The binder covered a surface of short helices and loops on its target, a bacterial DUF4276 domain-containing protein. The starting design was a helical minibinder of 86 residues. All structures and binding outcomes here were predicted by computation, and none was measured in an assay.

Target: MKLGLILECPKQGTDHQVYEYVIQKLCRDIEVIVVPSGSTNKPGMIAKCGEIAKTLIDAEHCDRVAILWDLIPAWGGTACRKDDVEAIINNLNAANVDLAKVKLICIEPELEGWLIVEGTALTKYKTGICHPHPVKKFNGVKLSAKSDFSKKTISKYLERRYNDITEAIRIAKNIDDFDKIARKHETFARLKDFIEEICR

Starting binder: MEVFEKAFEALSEEDREEVKREARQIVGWWNEYVGETSDEELIKYLKKFIKENIEELEKEEDPDNREDIIAYIIAYANLLKEYEAR

Computed backbone of the complex, before any changes:
């Protein structure tokens, strides 16, 4: 199974590393493909998604394509999953992409939400960086689609500024129970269900 | 401790075994990370963390968070016993 990813970030960017790690932990046999797109933000990803999807399907021979993006921040107005999805579908249709091959996953509110709804990963991460000094357990946080505090919550617990370029993957590698995250984060559950569906 | 004992006994037998398994994992990674801090200092941290987790357990309404807190209390109590016996 080849799975193409269309992301807001460059190839091997922070979000790419987290998604690939999670996908490969859920299904070892999936080959994850990301092509260079020049996209560095949500508007750029949305504008190019049709072209990129055709490249992934036709040139890279991906069996399926997933488009993953954060709901926040808003890019001109209020963050709205429906508006994002409509724009993506319009661009996929304009490029004659087979929509049956494409999965859309809007992360609500953002990727860091996956890292704070369950406390184990962040606790283990801080324990490692504070070694040999022990740390207090981090308790999971209840989120909504409009929650905009995920990065600030991480920074508050670490007692320093969270580095979203380098630290998301380091925290994610401490996850030991994806089912706990899926029970608390609907978008993570959608990704998990999709990956399990396509896993051989 | 009475708050903890009641919360632990309210779990199903399956969930009690799961939190015990999780507690053993927590002890394992604690021992992996904590090496150069004195036993006296670790005992102070463990006593503080047990007290704080019992207070959090009393306030916590989410079942999964409650189970996680219970597992951490078990792990910290087991570690505390080991350090105090040295």
């Amino acid at each position: 199974m080849k799975l193409g990813l269309i992301l807001e970030c460059p190839k091997q960017g922070t979000d790419h590393q987290v998604y690939e790690y999670v996908i490969q932990k859920l299904c070892r046999d999936i080959e994850v493909i990301v092509v260079p797109s020049g996209s560095t933000n949500k508007p750029g990803m949305i504008a190019k998604c049709g072209e990129i999807a055709k490249t992934l399907i036709d040139a890279e021979h991906c069996d399926r394509v997933a488009i993953l993006w954060d709901l926040i921040p808003a890019w001109g107005g209020t963050a709205c999953r429906k508006d994002d999805v409509e724009a993506i579908i319009n661009n996929l249709n304009a490029a004659n992409v087979d929509l049956a091959k494409v999965k859309l996953i809007c992360i609500e509110p953002e990727l860091e939400g996956w890292l704070i709804v369950e406390g184990t990963a962040l606790t283990k991460y801080k324990t490692g960086i504070c070694h040999p000094h022990p740390v207090k357990k981090f308790n999971g946080v209840k989120l909504s689609a409009k929650s905009d505090f995920s990065k600030k919550t991480i920074s508050k617990y670490l007692e320093r500024r969270y580095n979203d370029i380098t630290e998301a993957i380091r925290i994610a590698k401490n996850i030991d129970d994806f089912d706990k995250i899926a029970r608390k984060h609907e978008t993570f559950a959608r990704l998990k269900d999709f990956i399990e569906e396509i896993c051989r | 401790m009475e708050v903890f004992e009641k919360a632990f006994e309210a779990l199903s037998e399956e969930d009690r075994e799961e939190v015990k398994r999780e507690a053993r994992q927590i002890v394992g990674w604690w021992n992996e990370y904590v090496g150069e801090t004195s036993d006296e200092e670790l005992i102070k941290y463990l006593k503080k963390f047990i007290k704080e987790n019992i207070e959090e357990l009393e306030k916590e309404e989410d079942p999964d968070n409650r189970e996680d807190i219970i597992a951490y209390i078990i792990a910290y109590a087991n570690l505390l016993k080991e350090y105090e016996a040295r």

Each trial was compared with the baseline, the best design up to that point. Replacements always refer to the binder.

Trial 1 combined Q25T in helix 2, Y45F in helix 3 and D64E in helix 4. The starting binder could not be placed reliably on the target, so none of its residues had known partners. Predicted affinity decreased. The variant's placement was also uncertain, leaving no contacts to explain the result.

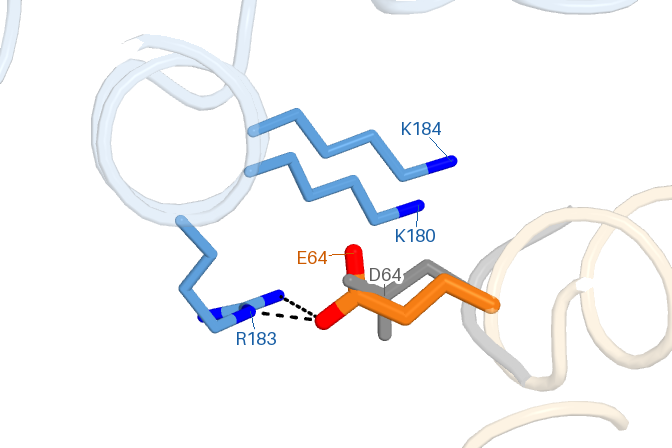
Binder replacement D64E with target Lys180, Arg183 and Lys184; close-ups show the old side chain in gray, the new in orange and target residues in blue. Throughout, dashed lines are the polar contacts of just the one model drawn; only those that persist from model to model count as bonds in the text.

Trial 2 made Y76F, removing the hydroxyl from a helix 4 tyrosine with no established partner. The variant was inferior by the score. Its binding mode remained unresolved, and the cause with it.

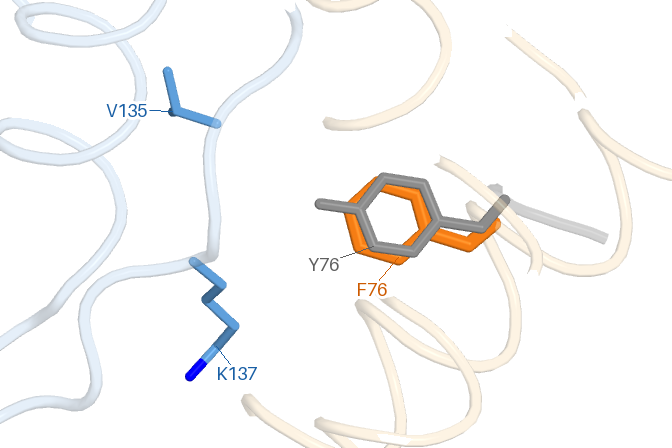
Y76F with target Val135 and Lys137.

Trial 3 exchanged the same tyrosine for a small branched side chain, Y76V. This underperformed in silico, again without a dependable model of the complex. Both replacements lacked the hydroxyl, but nothing showed what it contributed.

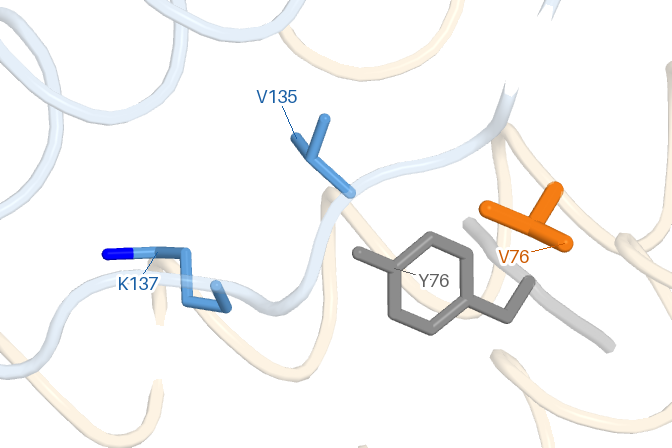
Y76V with target Val135 and Lys137.

Trial 4 reversed a charge in helix 2 with E22R, at a position whose contacts were undefined. Predicted affinity was essentially unchanged, and the starting design remained the baseline. Arg22 formed salt bridges with target Glu118 and Asp176, and lay against Thr120, to which it hydrogen-bonded. Repulsion from nearby target Lys180 may have offset those attractions.

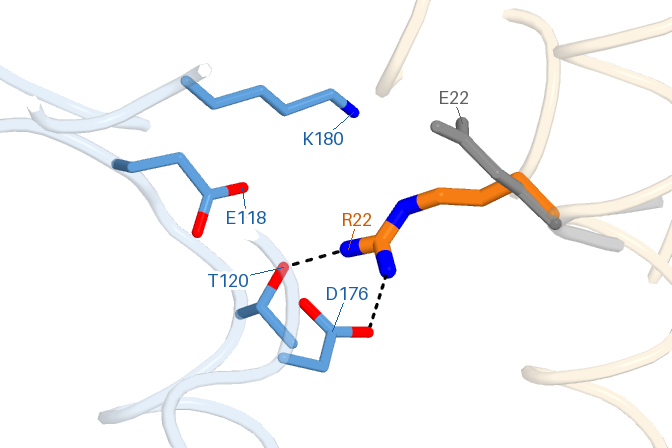
E22R with target Glu118, Thr120, Asp176 and Lys180.

Trial 5 shortened that acid with E22D and enlarged a loop residue with V34I; neither original had an assignable contact. The pair was computed to be unfavorable. No trustworthy placement emerged, and the effects could not be separated.

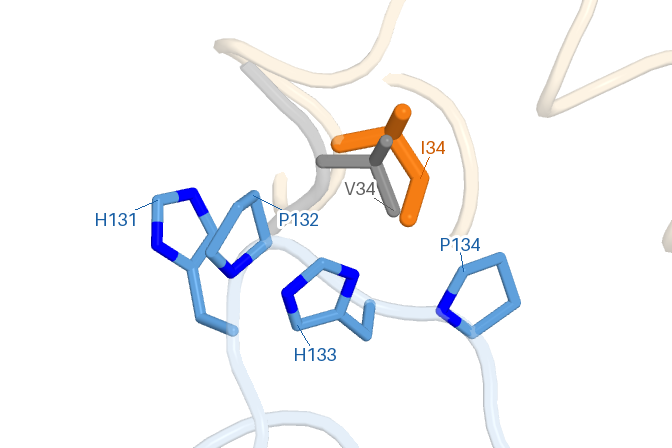
V34I with target His131, Pro132, His133 and Pro134.

Trial 6 paired E56D in helix 3 with D68V in helix 4, shortening one acid and making another hydrophobic. Their original partners were unknown. The combination was expected to reduce affinity, for reasons the uncertain complex did not reveal.

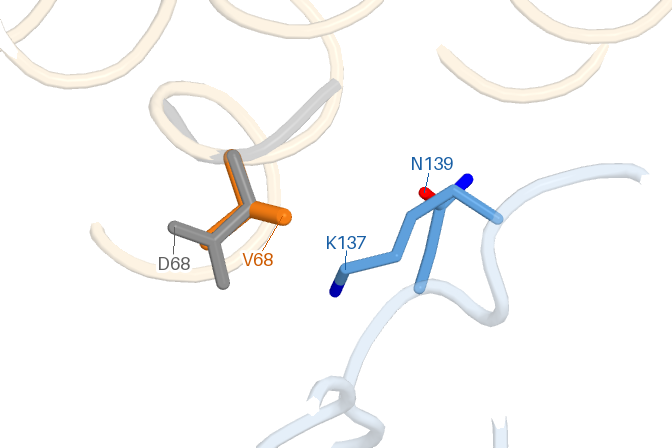
D68V with target Lys137 and Asn139, the old binder overlaid on the new pose.

Trial 7 introduced Y72R, trading a helix 4 aromatic ring of undetermined contacts for a flexible positive side chain. Predicted affinity decreased. The site's many lysines might disfavor added positive charge, but no reliable structure supported that inference.

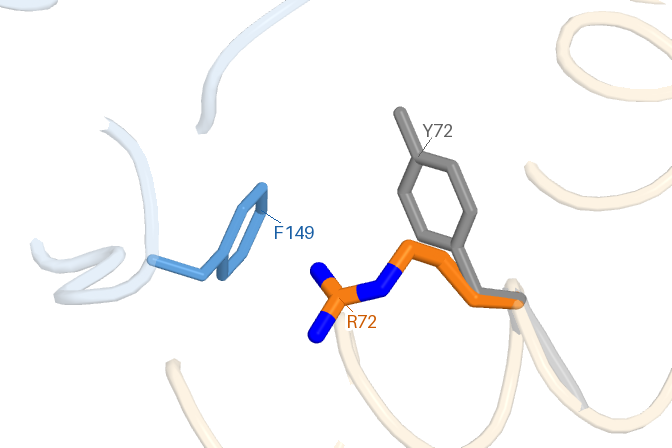
Y72R with target Phe149, the old binder overlaid on the new pose.

Trial 8 made T37L in the loop between helices 2 and 3, where threonine had no defined partner. The variant was superior by the score and became the baseline. The binder now had a credible placement, with Leu37 resting against target Pro132 and His133. A larger nonpolar side chain probably covered these rings better than threonine could, helping to anchor the loop.

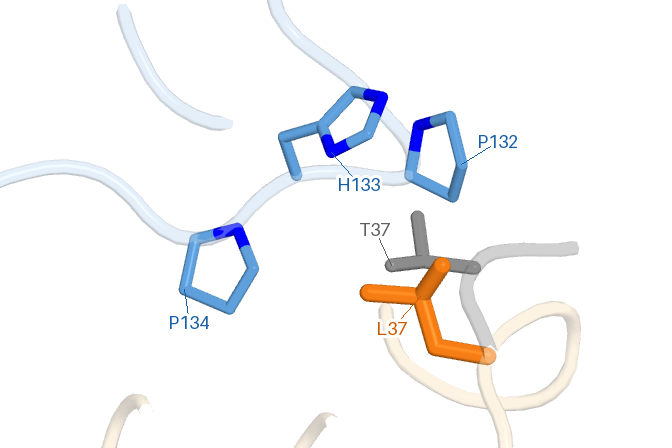
T37L with target Pro132, His133 and Pro134.

Trial 9 combined Q25N and Y33A in helix 2 with V34I in the following loop. Tyr33 had leaned on target Thr127, while Gln25 and Val34 had made no consistent contact. The set outperformed the baseline in silico and was carried forward. Asn25 stayed unengaged, Ala33 only grazed target Thr127 and His131, and Ile34 met Pro134. Binder Gly35 also gained a backbone-to-backbone hydrogen bond with target Pro132. Less bulk at position 33 and more at 34 may have seated the loop better, though no replacement could be credited alone. V34I had also been part of an unfavorable pair in trial 5.

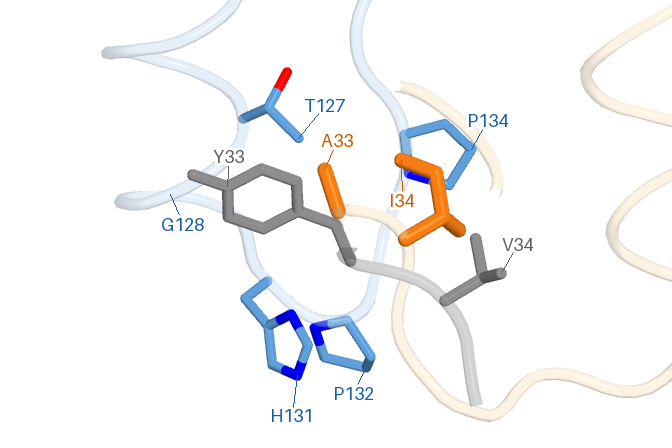
Y33A and V34I with target Thr127, Gly128, His131, Pro132 and Pro134.

Trial 10 tested Y72L, where the tyrosine now lay along target Lys137. The replacement was computed to be unfavorable. Leu72 touched Lys137 and Asn139, but the binder shifted. Its Glu52 gained a salt bridge with target Lys136, and its Tyr76 a hydrogen bond to the Lys137 backbone. Meanwhile, binder Glu22 lost its salt bridge with Lys180, and Trp29 left target Lys124 and Thr127. These losses along helix 2 apparently outweighed the gains.

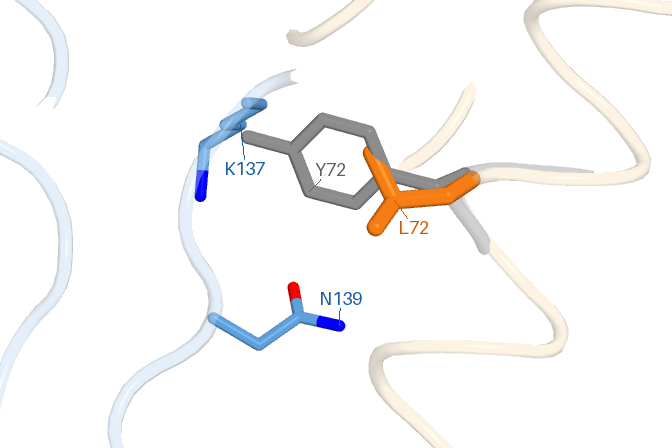
Y72L with target Lys137 and Asn139, the old binder overlaid on the new pose.

Trial 11 brought together Y45R, E56F and Y72V. Tyr45 had hydrogen-bonded to target His133 and rested on Pro134. Glu56 had formed a salt bridge with Lys136 and a hydrogen bond with Asn139, and Tyr72 had flanked Lys137. Predicted affinity decreased sharply, and the binder could no longer be positioned reliably. Removing aromatic surface and a complementary charge together probably stripped away too much support.

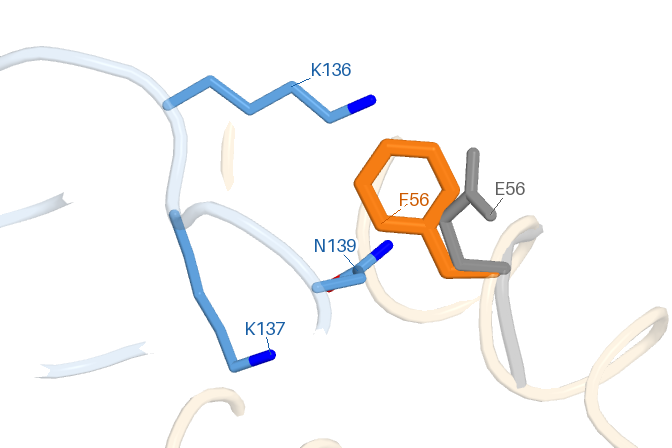
E56F with target Lys136, Lys137 and Asn139, the variant overlaid on the earlier design's pose.

Trial 12 added a hydroxyl with F49Y in helix 3, where phenylalanine nestled against target Pro134, Val135 and Lys136. The variant was far inferior by the score. Tyr49 kept those contacts and hydrogen-bonded to the backbone of Pro134 and Lys136. However, the backbone bond between binder Gly35 and target Pro132 disappeared, and the salt bridge with target Lys184 passed from binder Asp68 to Asp62. Accommodating the hydroxyl may have displaced the neighboring loop, costing more than the new hydrogen bonds returned.

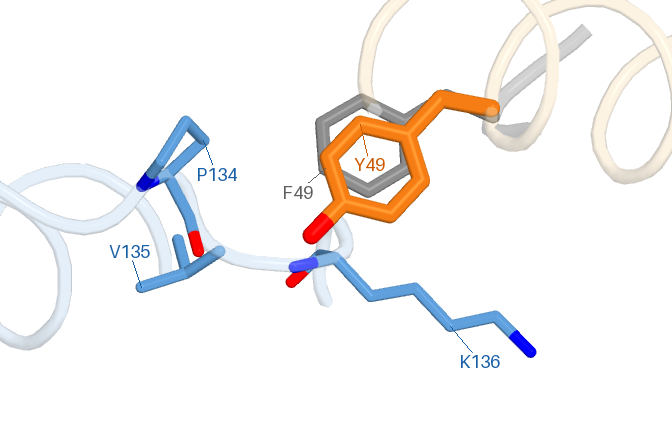
F49Y with target Pro134, Val135 and Lys136.

Trial 13 combined K6R in helix 1 with I34S and E36K in the loop. Lys6 had no persistent partner, Ile34 had covered target Pro134, and Glu36 had only brushed Pro132. The set was expected to reduce affinity greatly, and the binding mode became uncertain. Losing nonpolar contact with the proline and adding positive charge near a basic surface were both plausible causes.

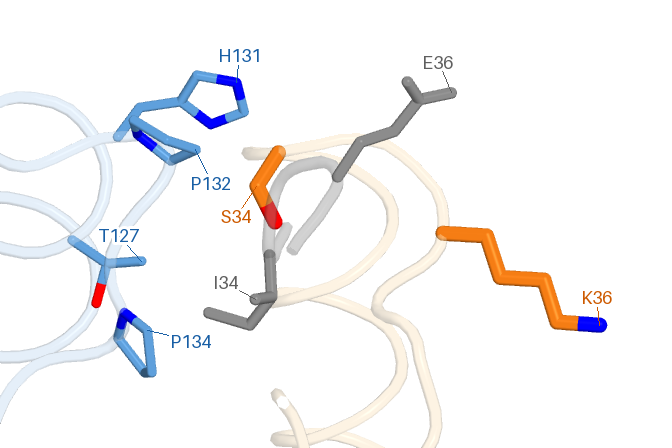
I34S and E36K with target Thr127, His131, Pro132 and Pro134, the variant overlaid on the earlier design's pose.

Trial 14 paired E22Q with E56D. Glu22 had formed a salt bridge with target Lys180, while Glu56 had engaged Lys136 and Asn139. Predicted affinity increased, and this variant became the baseline. Gln22 held Lys180 through a hydrogen bond, Asp56 preserved the salt bridge and hydrogen bond of its predecessor, and binder Ile69 gained contact with Asn139. The shorter acid may have let the binder settle closer. Neither replacement was isolated, however, and E56D had underperformed alongside D68V in trial 6.

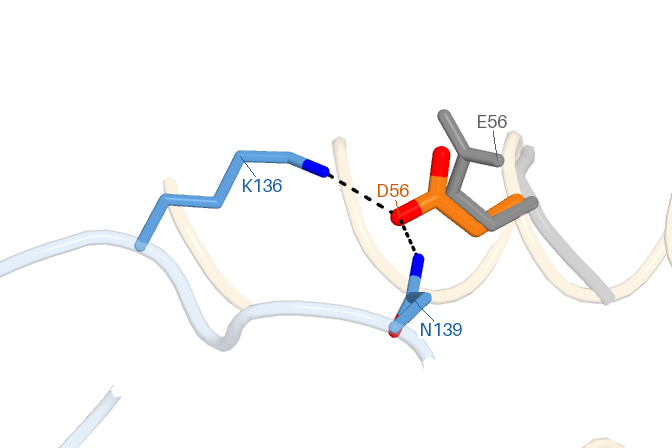
E56D with target Lys136 and Asn139.

Trial 15 made G35Q, F49N and D68N. Gly35 had supplied the backbone bond to target Pro132, and Phe49 had covered Pro134 through Lys136. Asp68 had formed a salt bridge with Lys180, despite lying near the like-charged Glu118. The variant underperformed badly in silico and had no dependable placement. Restricting the loop backbone, removing the aromatic ring and neutralizing the acid could each have contributed.

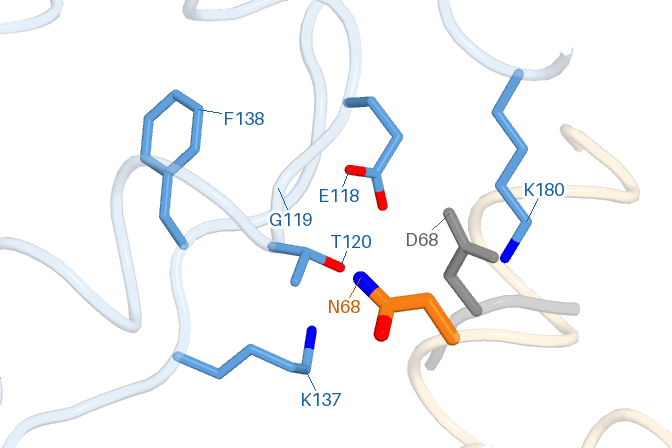
D68N with target Glu118, Gly119, Thr120, Lys137, Phe138 and Lys180.

The best design overall came from trial 14 and carried E22Q, Q25N, Y33A, V34I, T37L and E56D. It was far superior to the start by the score, and its interface was predicted with confidence.

Final binder: MEVFEKAFEALSEEDREEVKRQARNIVGWWNEAIGELSDEELIKYLKKFIKENIEDLEKEEDPDNREDIIAYIIAYANLLKEYEAR

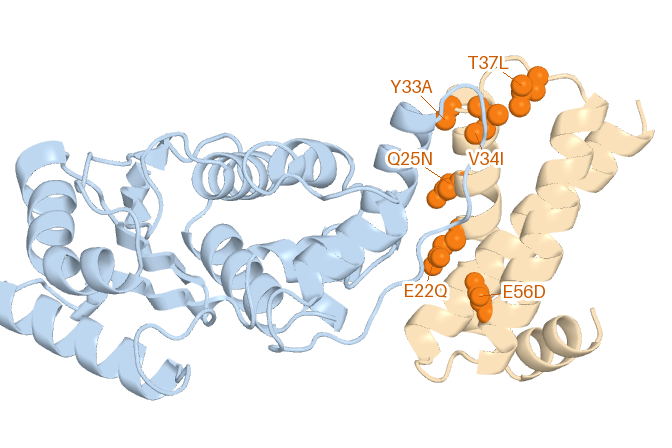
The final complex, with the target in pale blue, the binder in pale orange and side chains differing from the start as orange spheres.

The predictions favored nonpolar and aromatic coverage of the target loop from Pro132 to Lys137. Binder Leu37, the only replacement favorable on its own, covered Pro132 and His133, while Trp30, Ile34, Tyr45 and Phe49 gathered around Pro134. Tyr45 also hydrogen-bonded to His133, and Gly35 to the Pro132 backbone. Binder Tyr72 lay along Lys137, and Trp29 against Lys124 and Thr127, although neither tryptophan was varied.

Around this core, the models favored acidic or neutral polar partners for the target's lysines: Asp56 for Lys136, Gln22 and Asp68 for Lys180, and Asp62 and Asn65 for Lys184. Binder Asp56 and Ile69 also engaged Asn139, and Asn65 reached Gly140.

The predictions argued against adding a hydroxyl at binder position 49 and against the replacements tried for Tyr72 and Tyr76. Less conclusively, they disfavored combinations that removed nonpolar contacts around target Pro134 or took acids away from binder positions 56 and 68. Added hydrogen bonds or salt bridges did not ensure higher predicted affinity when existing contacts were lost.